Client: Here are a bacterial zinc-binding protein and a nanobody designed against it. How does the nanobody sit?

Target: MADNCCETGMTLLYTCSGASDVGELADRAVRKLWKKGYAQKTCLAGVGADISGFALSAQTADINITVDGCHMACARKCLERIGVTPVAVMLGDLGFAKGESPVTEEKAEGIAELVRERVAAHSSTPGSGA

Starting nanobody: QVQLQESGGGLVQAGGSLRLSCAASGSTSSINVMGWYRQAPGKQRELVAHSNRNGKTIYADSVKGRFTISRDNAKNTVYLQMNSLKPEDTAVYYCNAGTLLRGGPMDQYWGQGTQVTVSS

Predicted structure:
Amino acid sequence: MADNCCETGMTLLYTCSGASDVGELADRAVRKLWKKGYAQKTCLAGVGADISGFALSAQTADINITVDGCHMACARKCLERIGVTPVAVMLGDLGFAKGESPVTEEKAEGIAELVRERVAAHSSTPGSGA
Amino acid sequence: QVQLQESGGGLVQAGGSLRLSCAASGSTSSINVMGWYRQAPGKQRELVAHSNRNGKTIYADSVKGRFTISRDNAKNTVYLQMNSLKPEDTAVYYCNAGTLLRGGPMDQYWGQGTQVTVSS
Repeated sequence: MADNCCETGMTLLYTCSGASDVGELADRAVRKLWKKGYAQKTCLAGVGADISGFALSAQTADINITVDGCHMACARKCLERIGVTPVAVMLGDLGFAKGESPVTEEKAEGIAELVRERVAAHSSTPGSGA
Repeated sequence: QVQLQESGGGLVQAGGSLRLSCAASGSTSSINVMGWYRQAPGKQRELVAHSNRNGKTIYADSVKGRFTISRDNAKNTVYLQMNSLKPEDTAVYYCNAGTLLRGGPMDQYWGQGTQVTVSS
């Protein structure tokens, strides 16, 4: 049981909601992490619309994780615009190409595990508290 | 329902120091963040500093190195130590607390404000 995730920390998940195959994969992966209790999915659109409650959540979270399907990096850029540096995952960097990544639950699960690994690596490096 | 009570404001000469306090009461177990905003006449309310439950702190650039936020979680109280005060720090300082329910927006609560005046 990898269950030390939820007691004291505030870990937030964001995804772009693009219509592409890679956008759908990003969304499904984030939702798998959310339903497993790894982190809380929140509203990227709220950050993009400058809704103060969502911006404050992003600015005060212990860890913000963005999962973007394509190189437009909408989730990452929304957070960076308000001064927040996320742990950013781009599916293109994981080998998923737009238009060539059929959506399956197996792929979404694999992406979810890669996100967990990326966050774990970030937390274990010196000076990673950015 | 969270109620916030500020104290510690006042008049001070430039270069001086003040310490603000804010005590929270009510449903305090759900508070994720506490902090301070300020509003000078004719200006919008702006962030000064906030701290989350785990001690992560954020400061406005204009106060970095001069102001220090701290929390006493046992008393549900946040403090703002304000050193090297300048006339441009003159404002009403508002305590702020945020509660987060699931992935929704952080709900914010505000105190009534305390005046800080820095004379030349």

Consultant: All structures and binding effects here are computed, with no laboratory measurement behind them. Numbering runs sequentially along each chain, without an antibody scheme.

The nanobody lies along a target helix. Its CDR3 residues Pro105, Met106 and Gln108 cover the target's Gly53, Phe54 and Leu56, while its Val33 in CDR1 and His50 in CDR2 rest on the target's Thr60. Also in CDR2, Asn52 and Asn54 hydrogen-bond to Asp62 in a target loop. Each step modifies the best design so far, the incumbent.

Client: Does Leu100Phe/Gly103Pro, in CDR3, make the association less stable?

Consultant: Yes, it is predicted to be less stable. Leu100 only grazes the target, whereas phenylalanine settles against the target's Met10, Leu12 and Gln40. However, proline gives up Gly103's backbone hydrogen bond to the target's Thr42. Proline is rigid and lacks an amide hydrogen, which may be the cost, though the substitutions cannot be separated. The starting design stays.

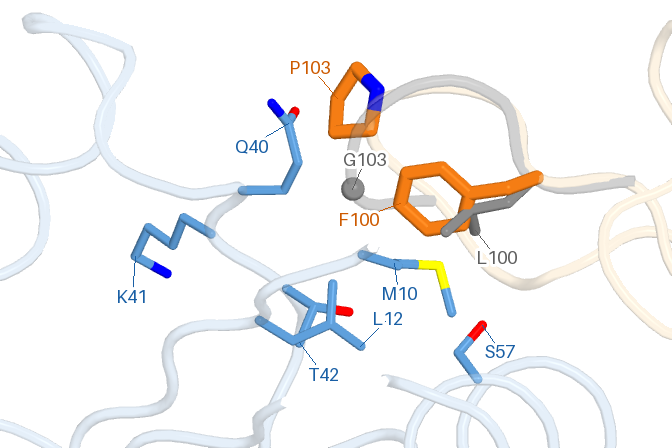
Leu100Phe/Gly103Pro near the target's Met10, Leu12, Gln40 and Thr42, with old side chains gray, new ones orange and target residues blue. The close-ups each come from a single predicted structure, whose polar contacts are dashed; the text goes by what most predictions agree on, which may be fewer bonds.

Client: In which direction does Met106Leu push binding?

Consultant: Upward, by prediction. Both residues make a backbone hydrogen bond with the target's Gly53 and lie against its Leu56. Leucine also packs against the target's Ser57, whose hydrogen bond now comes from the binder's Gly104 backbone. A less flexible hydrophobic side chain may seat better on this helix. This becomes the incumbent.

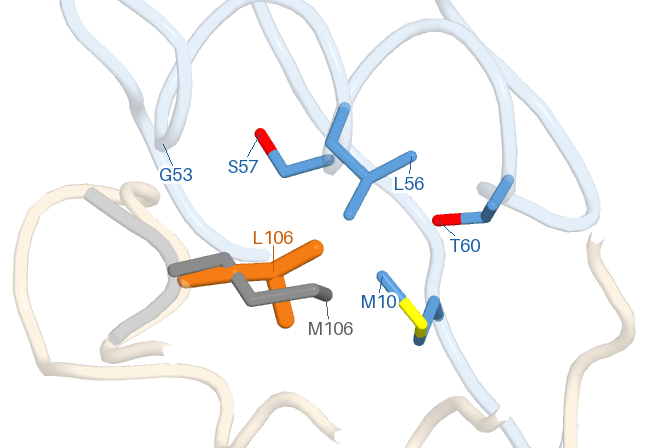
Met106Leu beside the target's Gly53, Leu56 and Ser57.

Client: Up, down or flat: how does Leu100His affect binding?

Consultant: Sharply down in the prediction. In this incumbent, Leu100 packs against Met10 and Leu12 on a target strand, while histidine merely brushes the target's Gly9. The binder's Val33 also loses the target's Met10. The more polar ring seems a poor replacement for that hydrophobic contact, so the incumbent stands.

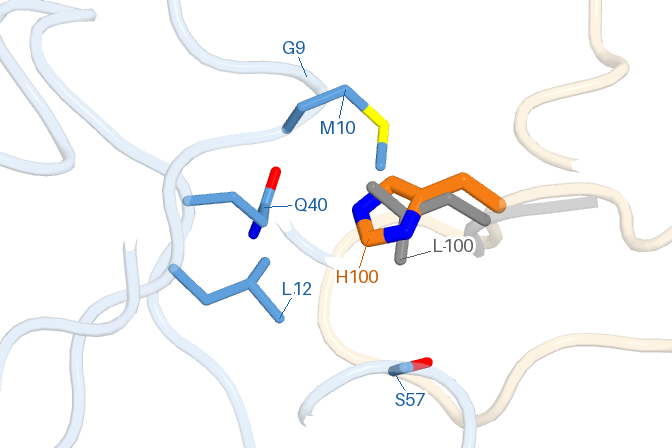
Leu100His with the target's Gly9, Met10 and Leu12.

Client: What's the likely effect of Gly103Tyr/Pro105Phe?

Consultant: Likely a gain in predicted binding. Tyrosine keeps the backbone bond to the target's Thr42 and reaches its Trp34, which glycine has no side chain to do. Phenylalanine takes over proline's place on the target's Gly53 and Phe54. Both rings plausibly bury more nonpolar surface, though this step cannot divide the credit. Both join the incumbent.

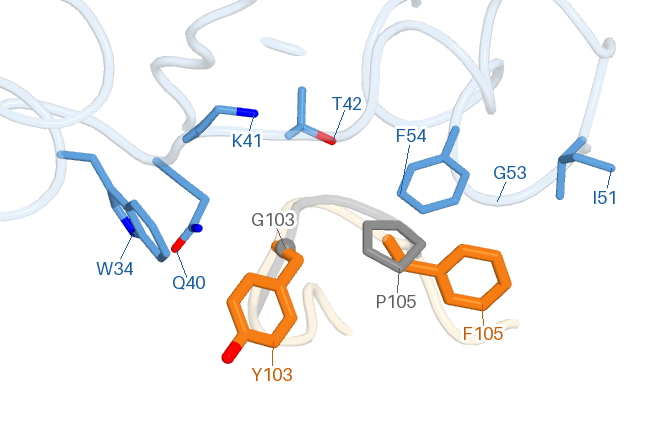
Gly103Tyr/Pro105Phe with the target's Trp34, Thr42, Gly53 and Phe54.

Client: Does the His50Gln variant hold the target more tightly?

Consultant: Seemingly not; its modelled grip loosens. His50 touches both Leu56 and Thr60 on the target helix, but glutamine keeps only Leu56. The flat ring probably spans them better than a flexible amide, and it stays.

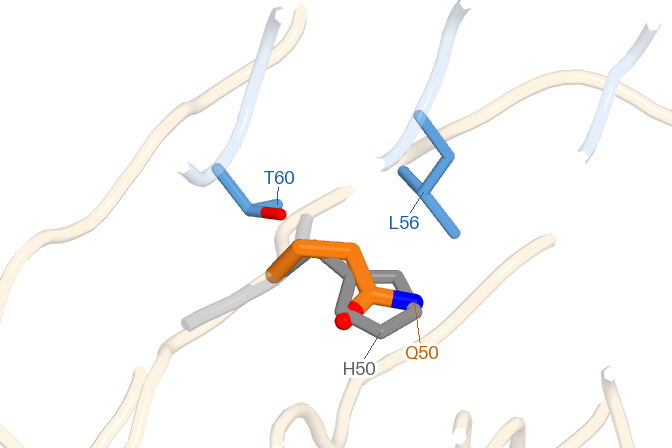
His50Gln next to the target's Leu56 and Thr60.

Client: Does Arg53Asn, in CDR2, destabilize the association?

Consultant: No, predicted stability is about the same. Neither side chain has a lasting contact with the target, which presumably explains why removing the charge matters so little. The incumbent is unchanged.

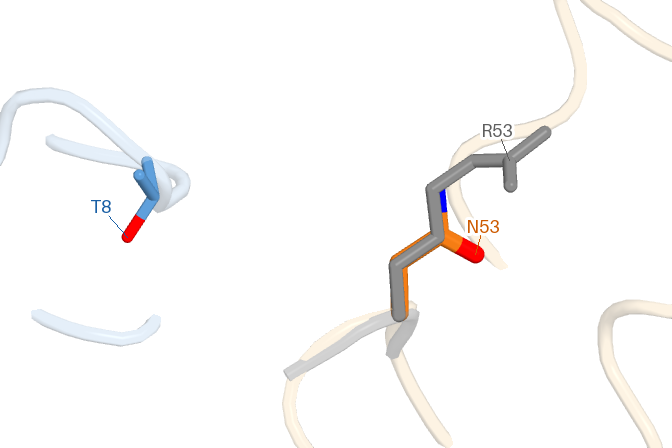
Arg53Asn with the target's Thr8.

Client: Which way does Asn54Tyr move binding?

Consultant: Nowhere; the prediction stays put. Asn54 hydrogen-bonds to and packs against the target's Asp62, whereas tyrosine lies on the target's Thr8, Gly9 and Met10. The new packing may roughly repay the lost polar contact. Asparagine remains.

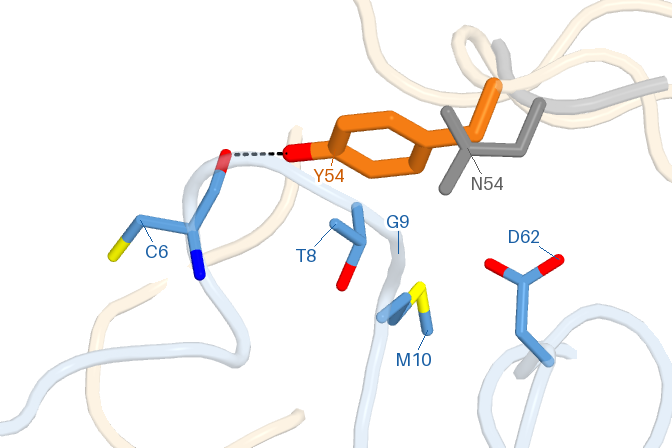
Asn54Tyr among the target's Thr8, Gly9, Met10 and Asp62.

Client: Is binding up, down or flat with Asn52Arg/Leu106Thr?

Consultant: Far down, as computed. Arginine keeps Asn52's bond to the target's Thr60 backbone and forms a salt bridge with its Asp62, but the binder's Asn54 loses hold of that aspartate. Threonine hydrogen-bonds to the target's Ser57, while giving up leucine's packing there and on the target's Gly53. The new polar links may not repay what they displace, though either substitution could be responsible. Neither is kept.

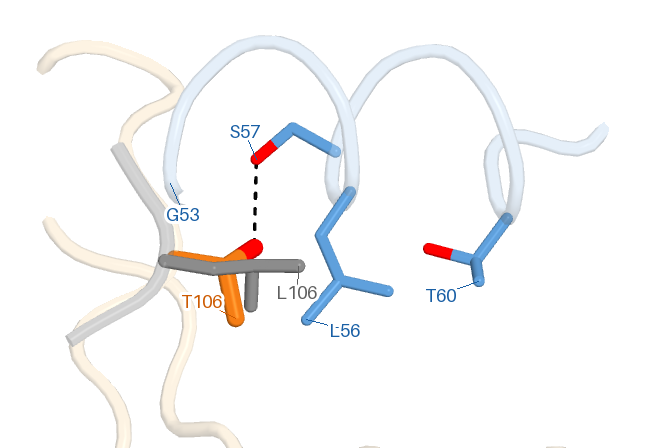
Leu106Thr against the target's Gly53, Leu56 and Ser57.

Client: What should we expect from Gln108Arg?

Consultant: Likely a large loss in predicted binding. In the incumbent, Gln108 hydrogen-bonds to the target's Ser52 and packs on its Leu56. Arginine retains only the packing, and the binder's His50 and Leu106 each lose some contact with the helix. A longer, charged side chain probably fits poorly here, so glutamine stays.

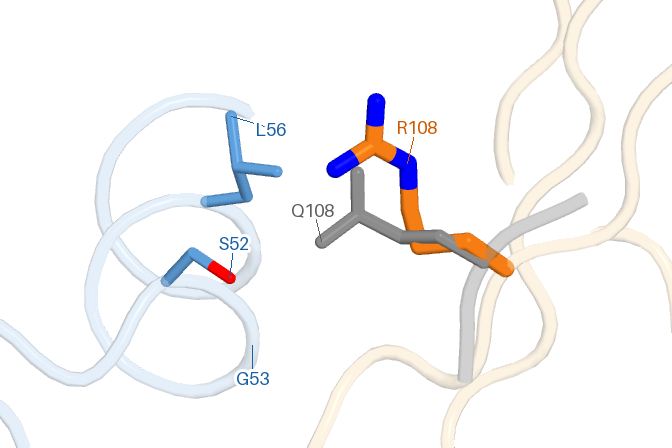
Gln108Arg beside the target's Ser52, Gly53 and Leu56.

Client: Does Leu100His, made on the present incumbent, give a tighter hold?

Consultant: Seemingly yes, the modelled grip tightens. Leu100 now packs only on the target's Met10, and histidine makes no stable contact. Instead, the binder's Leu101 takes up Met10, its Val33 gains the target's Leu56, and its Tyr103 backbone switches from the target's Thr42 to Gln40.

The substitution that hurt earlier now has Tyr103 and Phe105 nearby. With those present, the loop may be able to settle differently, making the benefit indirect. This becomes the incumbent.

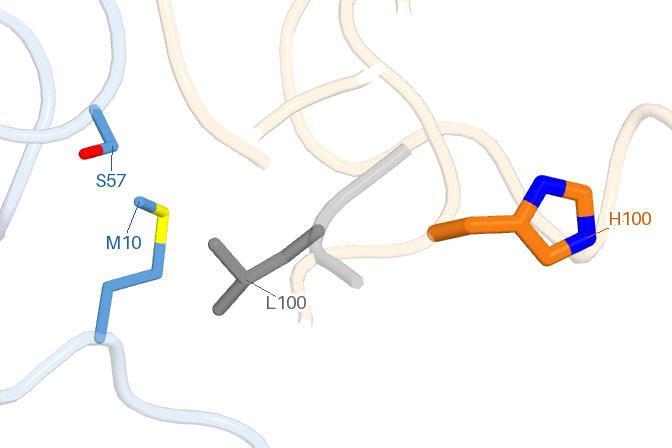
Leu100His with the target's Met10 and Ser57.

Client: Does Tyr103Phe leave the complex less stable?

Consultant: No, computed stability hardly changes. Both rings rest on the target's Trp34, and the backbone bond to its Gln40 persists. The hydroxyl therefore looks dispensable, although tyrosine is retained.

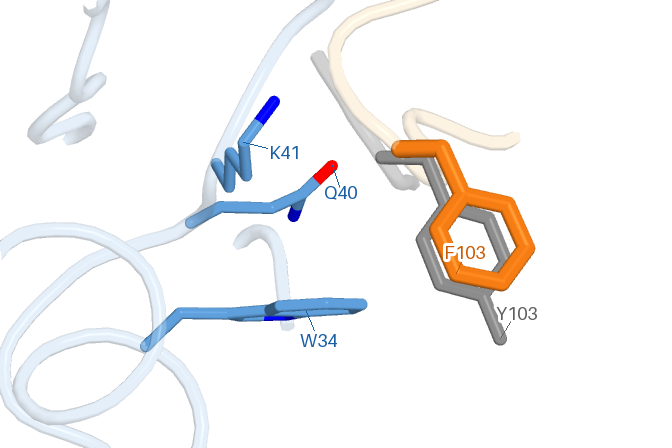
Tyr103Phe near the target's Trp34, Gln40 and Lys41.

Client: Where does Asn54Ser/Gln108Asn push binding?

Consultant: Downward, in the prediction. Serine still hydrogen-bonds to the target's Asp62, without asparagine's packing. Asn108, a carbon shorter than glutamine, loses the bond to the target's Ser52 and only skims its Leu56. The binder's Tyr103 and Gly104 also release the target's Gln40. Insufficient reach at 108 is plausible, but this pair alone cannot establish it. The incumbent holds.

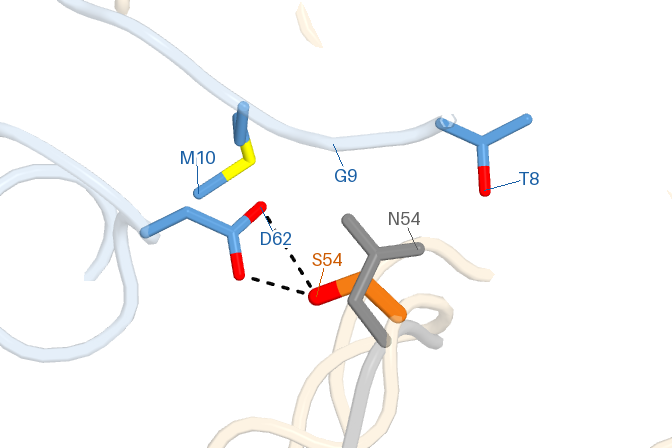
Asn54Ser with the target's Thr8, Gly9, Met10 and Asp62.

Client: Up, down or flat for Tyr103Asp/Leu106Tyr?

Consultant: Predicted binding goes down. Aspartate abandons the packing on the target's Trp34 and the backbone bond to its Gln40. Tyr106 keeps leucine's contacts and adds the target's Met10, though the binder's Val33 loses that residue. Replacing a ring with a small charged group may cost most, but crowding at 106 is also possible. Both are dropped.

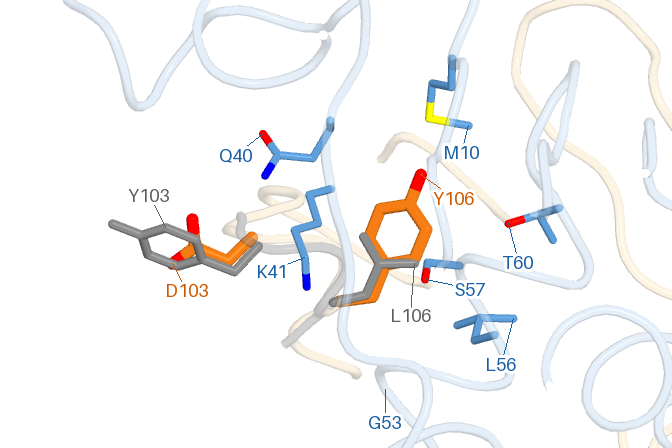
Tyr103Asp/Leu106Tyr with the target's Met10, Gln40, Gly53, Leu56 and Ser57.

Client: What is Phe105Pro likely to do?

Consultant: Likely a large drop in modelled binding. Proline touches the same target residues, Gly53 and Phe54, so those partners alone don't explain it. Elsewhere, the binder's Val33 and Leu101 both lose the target's Met10. Phenylalanine's broad ring may better cover the space that glycine leaves open, steadying the loop. It stays.

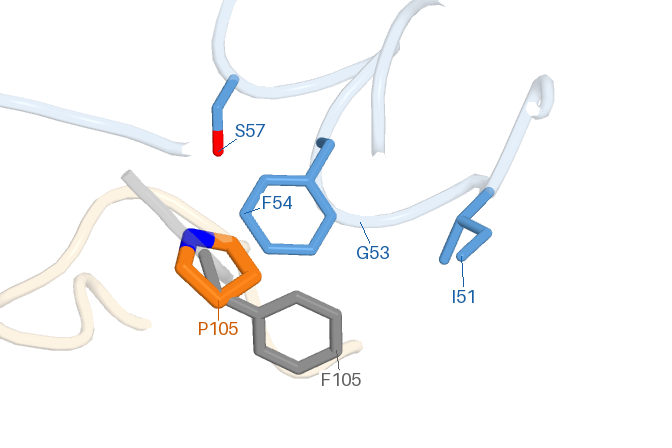
Phe105Pro over the target's Ile51, Gly53 and Phe54.

Client: Does the Asn54Ser/Leu101Gln variant hold on more tightly?

Consultant: Seemingly not; its predicted grip stays similar. Serine again preserves the hydrogen bond to the target's Asp62. Glutamine gives up Leu101's packing on the target's Met10, but the binder's His100 moves onto it, perhaps compensating. Serine's apparent tolerance here also points toward Gln108Asn as the cause of the earlier loss. The incumbent remains.

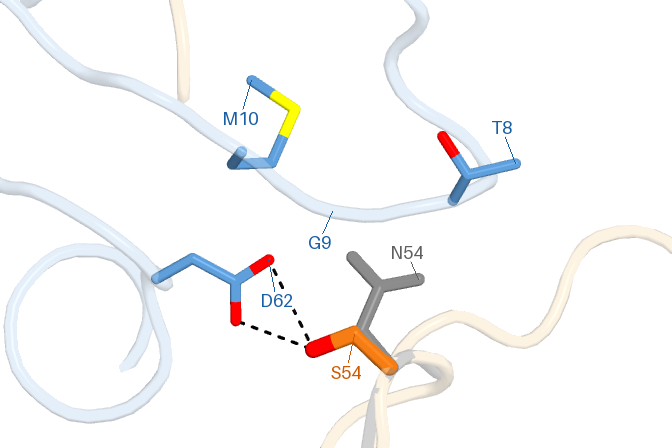
Asn54Ser near the target's Met10 and Asp62.

Client: Does Gly98Gln/Phe105Met make the association less stable?

Consultant: Yes, much less stable by prediction. In the incumbent, Gly98 just grazes the target's Leu56, and Phe105 covers its Gly53 and Phe54. The variant cannot be placed reliably, so its contacts are unknown. Crowding at 98 or losing the ring at 105 could each contribute. Neither is adopted.

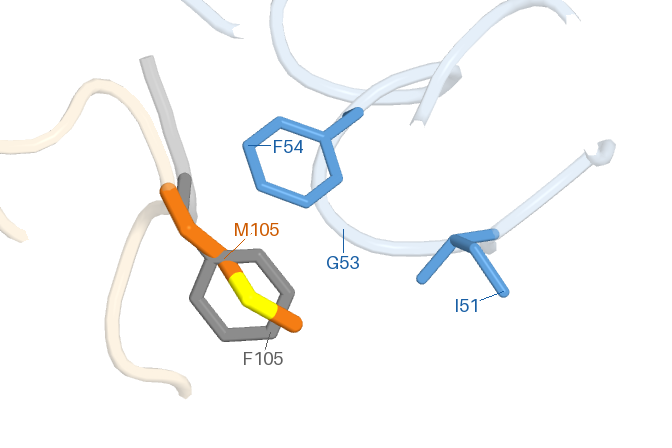
Phe105Met with the target's Ile51, Gly53 and Phe54.

Client: Which design comes out best overall?

Consultant: The one carrying Leu100His/Gly103Tyr/Pro105Phe/Met106Leu, all in CDR3. It is predicted to bind far better than the start, with a confidently modelled interface.

Its sequence is: QVQLQESGGGLVQAGGSLRLSCAASGSTSSINVMGWYRQAPGKQRELVAHSNRNGKTIYADSVKGRFTISRDNAKNTVYLQMNSLKPEDTAVYYCNAGTHLRYGFLDQYWGQGTQVTVSS

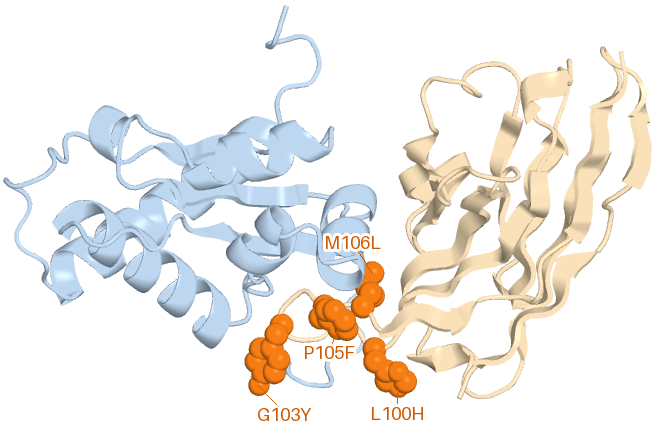
The whole final complex, with the target pale blue, the binder pale orange and side chains that differ from the start as orange spheres.

Client: So what does this target want from a binder?

Consultant: The predictions favor close packing along its helix. That means an aromatic ring at binder position 105 over the target's Gly53 and Phe54, leucine at 106 against its Leu56 and Ser57, and histidine at 50 spanning its Leu56 and Thr60. At 108 they favor glutamine, which reaches the target's Ser52, and at 103 either tyrosine or phenylalanine against its Trp34.

The binder's Asn52 and Asn54 supply hydrogen bonds to the target's Asp62, although 54 tolerates change, as does 53. Position 100 depends on context: histidine is favored only in the design with rings at 103 and 105.

The predictions argue against proline at 105, arginine at 108 and glutamine at 50. Proline or aspartate at 103, arginine at 52, threonine or tyrosine at 106, asparagine at 108, glutamine at 98 and methionine at 105 are suspect too, though seen only in pairs. An added contact, even a salt bridge, need not improve predicted binding when its neighbors lose theirs.